A protein surface made of helices and loops poses a mixed chemical problem: a binder must cover exposed nonpolar side chains while finding partners for the polar and charged groups among them. Here that surface belongs to a bacterial RNase H type-1 domain-containing protein, and the binder is a nanobody. All structures and outcomes below are computed predictions, not measurements.

Target sequence: MKLITFTDGGSRNNPGPAAIGVIIKNETGKTLAAYGEYIGTETNNTAEYMAVISALKKARELGADTVECYMDSLLVVEQMNRRWKVKEPHLQKLFVQTWNAAAQFKKATFTHVRREKNKEADAQVNKTLDRRH

Starting nanobody: QVQLVESGGALVQPGGSLRLSCAASGFDISNANMRWYRQAPGKEREWVAGIGAGDGGPSYEDSVKGRFTISRDDARNTVYLQMNSLKPEDTAVYYCAADMLSLGSYLEFHLYWGQGTQVTVSS

Computed backbone of the complex, before any changes:
């Protein structure tokens, strides 16, 4: 019932070719999903938000009632925890989408982790962008 | 002016069914996370069920899962709570709530409440 997600989003040139990376694990550390997706020309912050949105939807499809989301985006974490204001209109729209996706869970949490603890999600981003050659 | 008005609360025997309605005005319910809460005498208000904005699906507290169903009718701007297999412990005032954001210079959070409707389950 509880799933753990690791997400990363990135663009080359910011804005530029962008992708998301998503890793979803159960409580024993077994990977239930691992994927990347090209999202077109976007900024890093847009990619980070889109990665979380994708992970929340996938976690719900996998049957999670509780989700713990980890990412290497301090901005997304702080905004989702209501510690930072969301002023940019484009980010406000992404925040709303993320907030609505999270509302489908009994509980959803957002926690910052350093990049070295988010390597699997980062690898999905790079793999996806490298395939666009 | 935002307003939420609950209706459908009644006295019912154990095992019975009720359908609660929450009619909203002043905003589109499709833009809000709509929720039902309940408060029994001497207890704190507790979350019962929610339905997310847009295409967000329903969610339920464990004690009502399988017995209660939340739904919405965007055309009528109304949220419903179908309550089946009612138990004495379901006795409470039921509140509708709208949890929404307004866009502007920055996001603002708004939480609106209805006045509540009484559900009593007793033989």
């Amino acid at each position: 019932m509880k799933l753990i997600t690791f997400t990363d989003g990135g663009s080359r040139n910011n804005p530029g070719p962008a992708a998301i990376g998503v890793i979803i694990k159960n409580e024993t550390g077994k990977t239930l999903a691992a994927y990347g997706e090209y999202i077109g020309t976007e900024t890093n912050n847009t990619a980070e938000y889109m990665a979380v949105i994708s992970a929340l939807k996938k976690a719900r499809e996998l049957g999670a009632d509780t989700v713990e989301c980890y990412m290497d985006s301090l901005l997304v974490v702080e905004q989702m925890n209501r510690r930072w204001k969301v002023k940019e209109p484009h980010l406000q729209k992404l925040f709303v989408q993320t907030w609505n996706a999270a509302a489908q869970f009994k509980k959803a949490t957002f926690t910052h982790v350093r990049r070295e603890k988010n390597k699997e999600a980062d690898a999905q981003v790079n793999k996806t962008l490298d395939r666009r050659h | 002016q935002v307003q939420l008005v609950e209706s459908g609360g009644a006295l019912v025997q154990p095992g019975g069914s009720l359908r609660l309605s929450c009619a909203a005005s002043g905003f589109d319910i499709s833009n809000a996370n709509m929720r039902w809460y309940r408060q029994a005498p001497g207890k704190e208000r507790e979350w019962v069920a929610g339905i997310g904005a847009g295409d967000g699906g329903p969610s339920y507290e464990d004690s009502v899962k399988g017995r209660f169903t939340i739904s919405r009718d965007d055309a009528r701007n109304t949220v419903y709570l179908q309550m089946n297999s009612l138990k004495p412990e379901d006795t409470a005032v039921y509140y509708c709530a709208a949890d929404m954001l307004s866009l502007g210079s920055y996001l603002e959070f708004h939480l609106y409440w209805g006045q509540g409707t009484q559900v009593t389950v007793s033989s």

Numbering runs sequentially along each chain, not by an antibody scheme. Each candidate is made from, and compared with, the best design so far, called the reference.

The first candidate, F109E, is predicted to bind more weakly. In the starting design, Phe109 of CDR3 lies against the target's Arg82 and Phe95; with glutamate, the nanobody cannot be placed reliably. A charge probably cannot replace the ring's packing, even near an arginine.

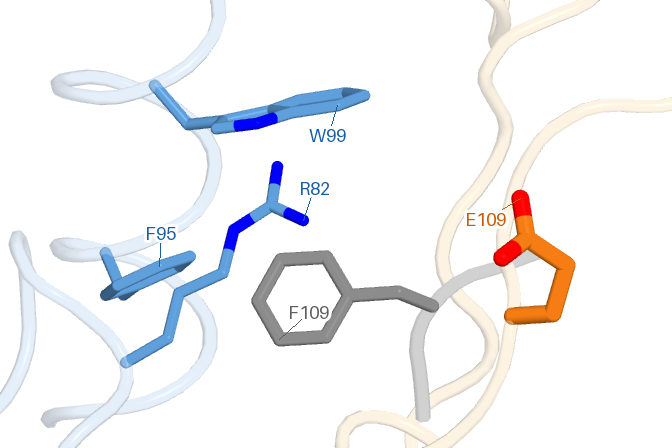
F109E laid onto the earlier pose, with the old side chain gray, the new one orange, and target Arg82, Phe95 and Trp99 blue. These views use one predicted model apiece and draw its polar contacts as dashes; only those that persist from model to model count as bonds in the text.

G57Y, in CDR2, leaves predicted binding about the same. The glycine only grazes target Gln104, whereas tyrosine rests on target Arg60. Meanwhile, packing on target Trp99 passes from the binder's Asn33 and Asp99 to its Phe109, so gains and losses may cancel.

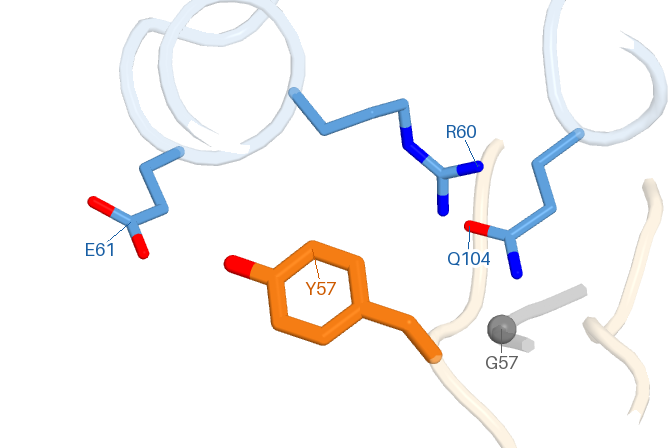
G57Y with target Arg60, Glu61 and Gln104.

With G57H, predicted binding is again essentially unchanged. Histidine, like glycine, hardly reaches target Gln104. The same exchange occurs around target Trp99, and binder Leu103 adds contact with target Val96. Position 57 appears tolerant, and neither mutation is kept.

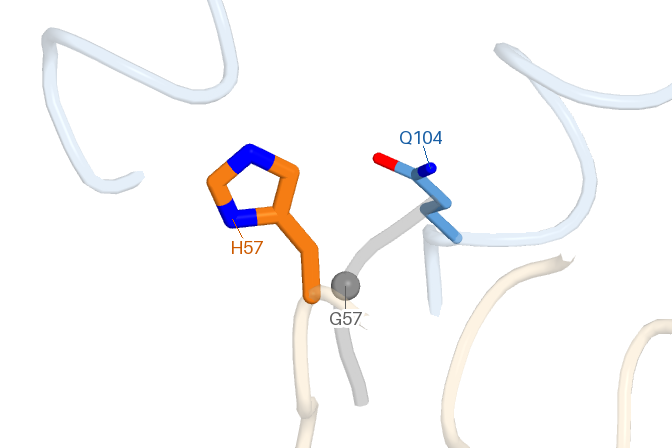
G57H with target Gln104.

G104I gives a poorer predicted binder. Gly104 of CDR3 hydrogen-bonds through its backbone to target Gln92, and the isoleucine variant has no dependable pose. A branched side chain may prevent the backbone shape that this bond requires.

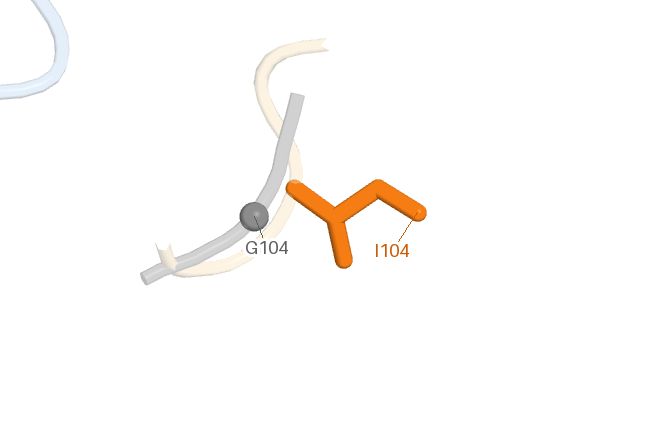
G104I laid onto the earlier pose.

The pair S59L+S105D makes little difference to predicted binding and is not kept. In CDR2, Ser59 only brushes target Gln104, while leucine packs against it and the target's Arg60 and Phe105. In CDR3, Asp105 stays as marginal to the interface as serine was. More contact does not guarantee a better design.

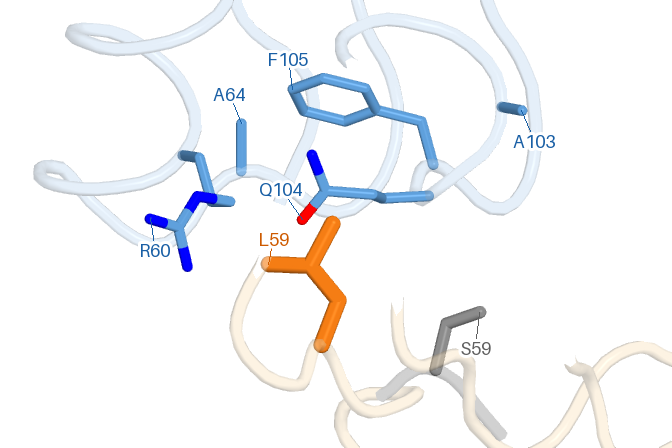
S59L with target Arg60, Ala64, Ala103, Gln104 and Phe105.

L107F+F109E is predicted to bind far more weakly. Leu107 of CDR3 nestles among the target's Val86, Gln92 and Phe95 and shares a backbone hydrogen bond with that valine. With both it and Phe109 replaced, no convincing complex emerges. The drop exceeds that of F109E alone, suggesting that phenylalanine fits position 107 poorly, at least in this combination.

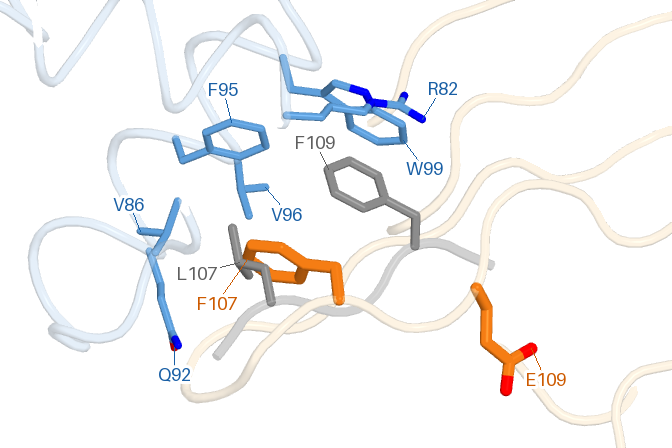
L107F+F109E laid onto the earlier pose, with target Arg82, Val86, Gln92, Phe95, Val96 and Trp99.

S105I yields a better predicted binder and becomes the reference. Serine skims the target's Val86, Lys87 and Gln92, whereas Ile105 makes a backbone hydrogen bond to that glutamine. Binder Phe109 also gains contact with target Trp99 as binder Asn33 loses it. Because the new bond uses the backbone, isoleucine may act by shaping the loop.

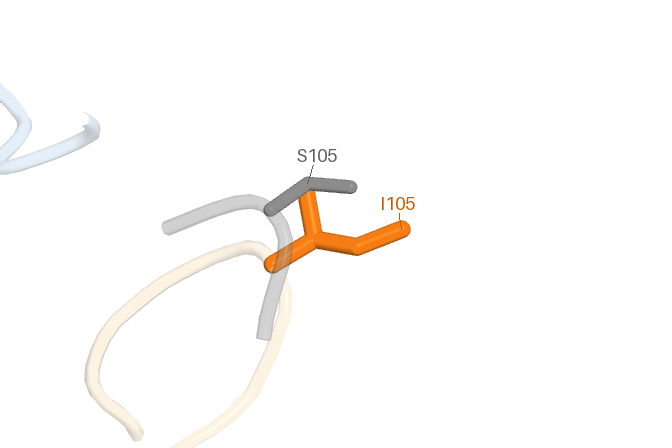
The binder's S105I mutation in close-up.

Predicted binding falls steeply with L107G. Glycine removes the side chain that covered the target's Val86, Gln92 and Phe95, and the binding mode becomes uncertain. An unfilled space and a looser loop are plausible causes.

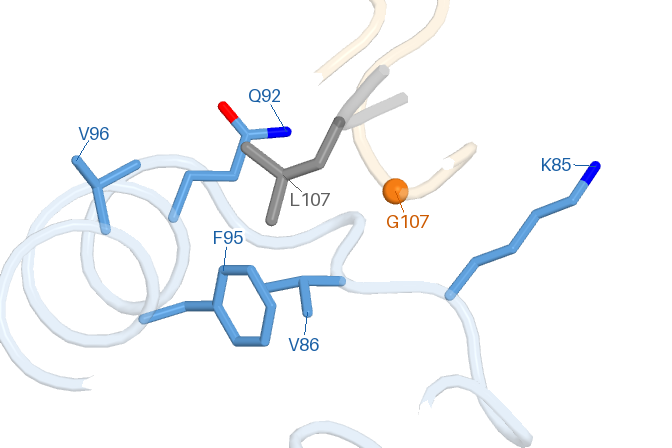
L107G with target Lys85, Val86, Gln92, Phe95 and Val96.

G52S is predicted to bind more tightly, and joins S105I in the reference. Gly52 of CDR2 has no lasting contact, but serine sits against the target's Ala103 and Gln104, apparently filling a small gap beside the helix. Hydrogen bonds also appear from binder Asp99 to target Trp99 and, once again, between the backbones of binder Leu107 and target Val86.

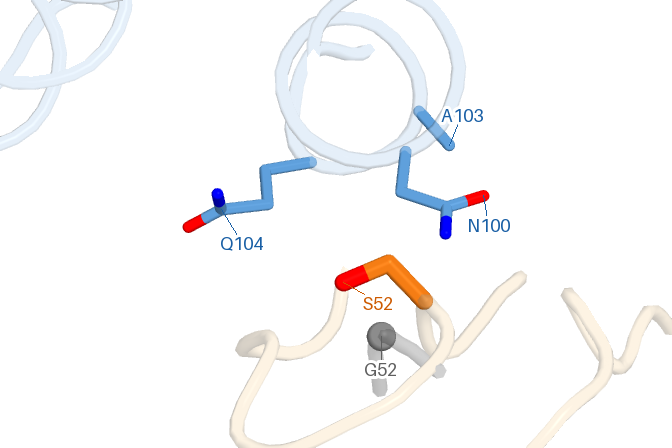
G52S with target Asn100, Ala103 and Gln104.

D99L makes a much poorer predicted binder. Leucine at this CDR3 position still packs against target Trp99 but cannot form the aspartate's hydrogen bond. Binder Leu103 loses contact with target Gln92, and binder Leu107 loses its backbone bond, although binder Arg35 gains bonds to the backbone of target Ala103 and Phe105. The aspartate may help hold CDR3 in register.

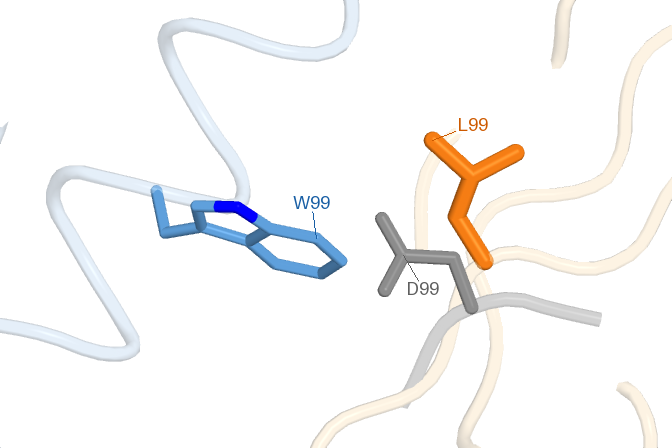
D99L with target Trp99.

For R35L, in CDR1, the prediction is far weaker binding. Arg35 scarcely touches target Ala103, yet its replacement leaves no trustworthy pose. Its target contacts do not explain this result.

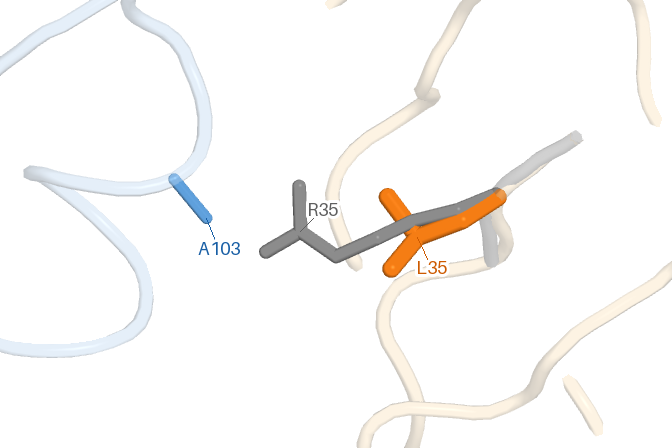
R35L laid onto the earlier pose, with target Ala103.

F109E, made on the current reference, is predicted to bind far more weakly. The ring now spans the target's Arg82, Phe95 and Trp99, and glutamate again leaves the complex unresolved. Stripping water from a carboxylate beside aromatic rings is likely to be costly.

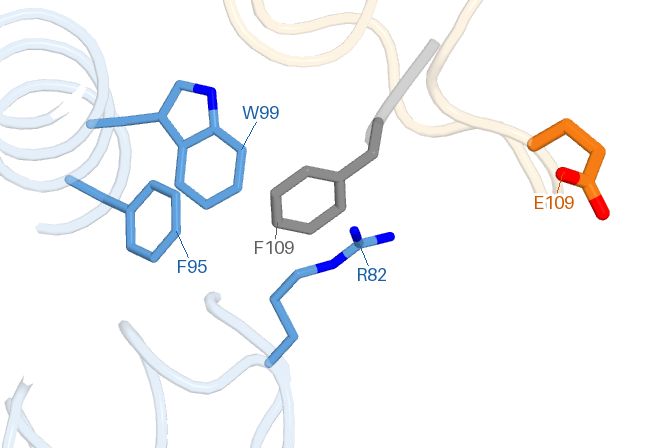
F109E laid onto the earlier pose, with target Arg82, Phe95 and Trp99.

Repeating L107G on this reference produces a much poorer predicted binder. Leucine here provides both its packing and the backbone bond to target Val86, and without it no reliable pose is found. Glycine has the same backbone groups, so the side chain probably anchors this segment.

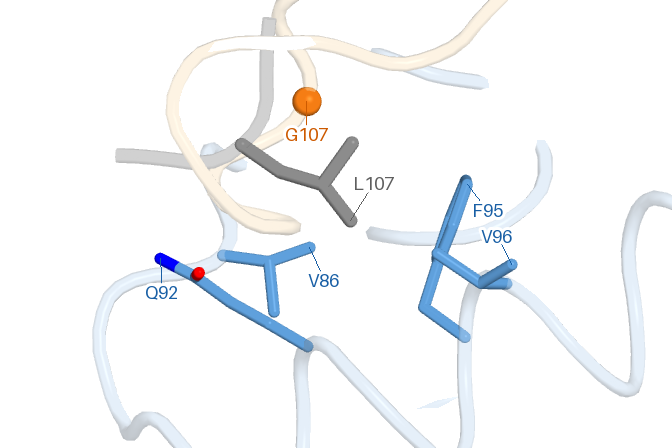
L107G laid onto the earlier pose, with target Val86, Gln92, Phe95 and Val96.

L103W, in CDR3, weakens predicted binding. Leucine contacts target Gln92, and tryptophan extends to target Lys93 and Val96 as well. However, the hydrogen bond between binder Asp99 and target Trp99 disappears, suggesting that the bulky ring shifts the loop.

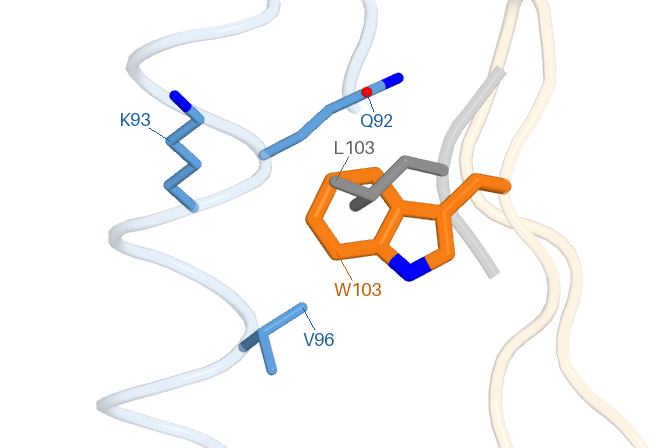
L103W with target Gln92, Lys93 and Val96.

G54Y+L103T is predicted to bind much more tightly, and both mutations enter the reference. Where Gly54 of CDR2 made no consistent contact, tyrosine lies along the target helix at Asn100, Ala101 and Gln104. Binder Thr103 keeps the contact with target Gln92, and binder Ser52 gains a hydrogen bond to the backbone of target Asn100. The ring's new packing is an appealing explanation, but neither mutation is tested alone.

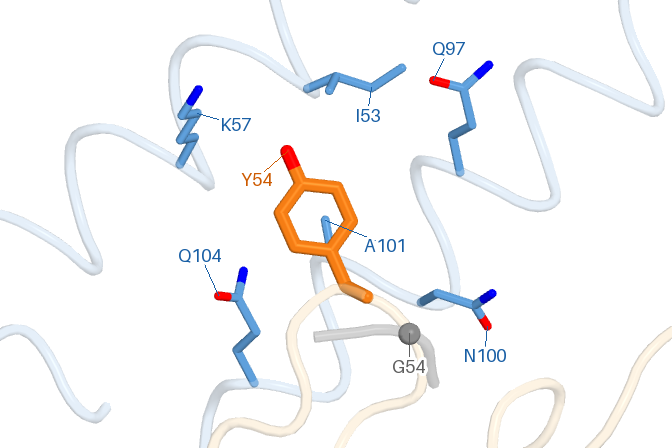
G54Y, with the old binder laid onto the new pose, beside target Ile53, Lys57, Gln97, Asn100, Ala101 and Gln104.

S52F+Y54N is a poorer predicted binder. Phe52 still meets target Ala103 and Gln104 but lacks the serine's hydrogen bond, and Asn54 only grazes target Asn100, which binder Ala53 no longer packs against. New bonds from binder Ser59 to target Arg60 and Gln104 apparently do not compensate. Either mutation, or both, could be responsible.

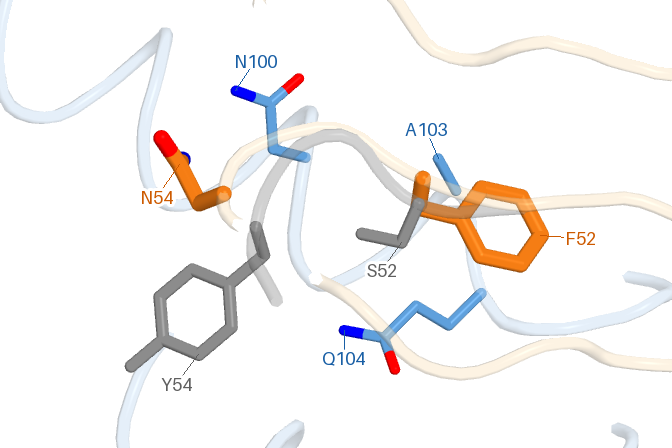
S52F+Y54N, with the old binder laid onto the new pose, beside target Asn100, Ala103 and Gln104.

The best design of the series carries G52S+G54Y+L103T+S105I. It is a far better predicted binder than the start, and its interface is modelled with confidence.

Final nanobody: QVQLVESGGALVQPGGSLRLSCAASGFDISNANMRWYRQAPGKEREWVAGISAYDGGPSYEDSVKGRFTISRDDARNTVYLQMNSLKPEDTAVYYCAADMLSTGIYLEFHLYWGQGTQVTVSS

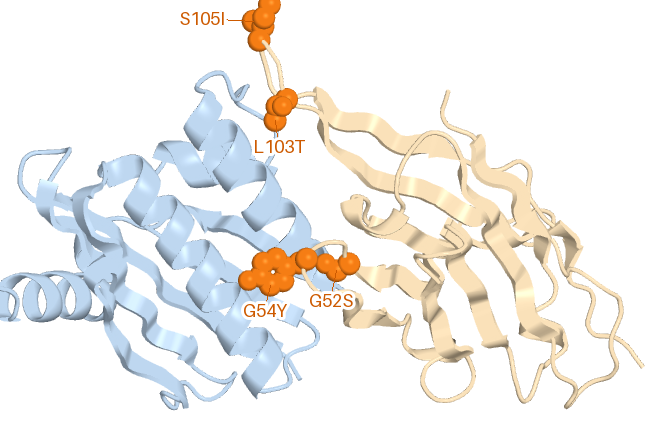
The whole final complex, with the target pale blue, the binder pale orange, and side chains that differ from the start as orange spheres.

Against this target, the predictions favor a CDR3 that covers the nonpolar patch around target Val86, Phe95 and Trp99 with Leu101, Leu107 and an aromatic Phe109. Hydrogen bonds surround that core: binder Asp99 pairs with target Trp99, and the backbones of binder Gly104 and Ile105 with target Gln92. In CDR2, they favor a small, polar Ser52 against the helix bearing target Asn100 and Gln104, and an aromatic Tyr54 there in combination with a compact Thr103 in CDR3. At the edge, the framework's Asp62 and Lys65 form modelled salt bridges with target Lys106 and Asp65, respectively, though neither is varied.

In the binder, the predictions argue against a negative charge at 109, glycine at 107, added bulk at 103 or 104, leucine in place of Asp99 or Arg35, and the pairing of Phe52 with Asn54. Added packing seems to help most when the existing hydrogen bonds survive.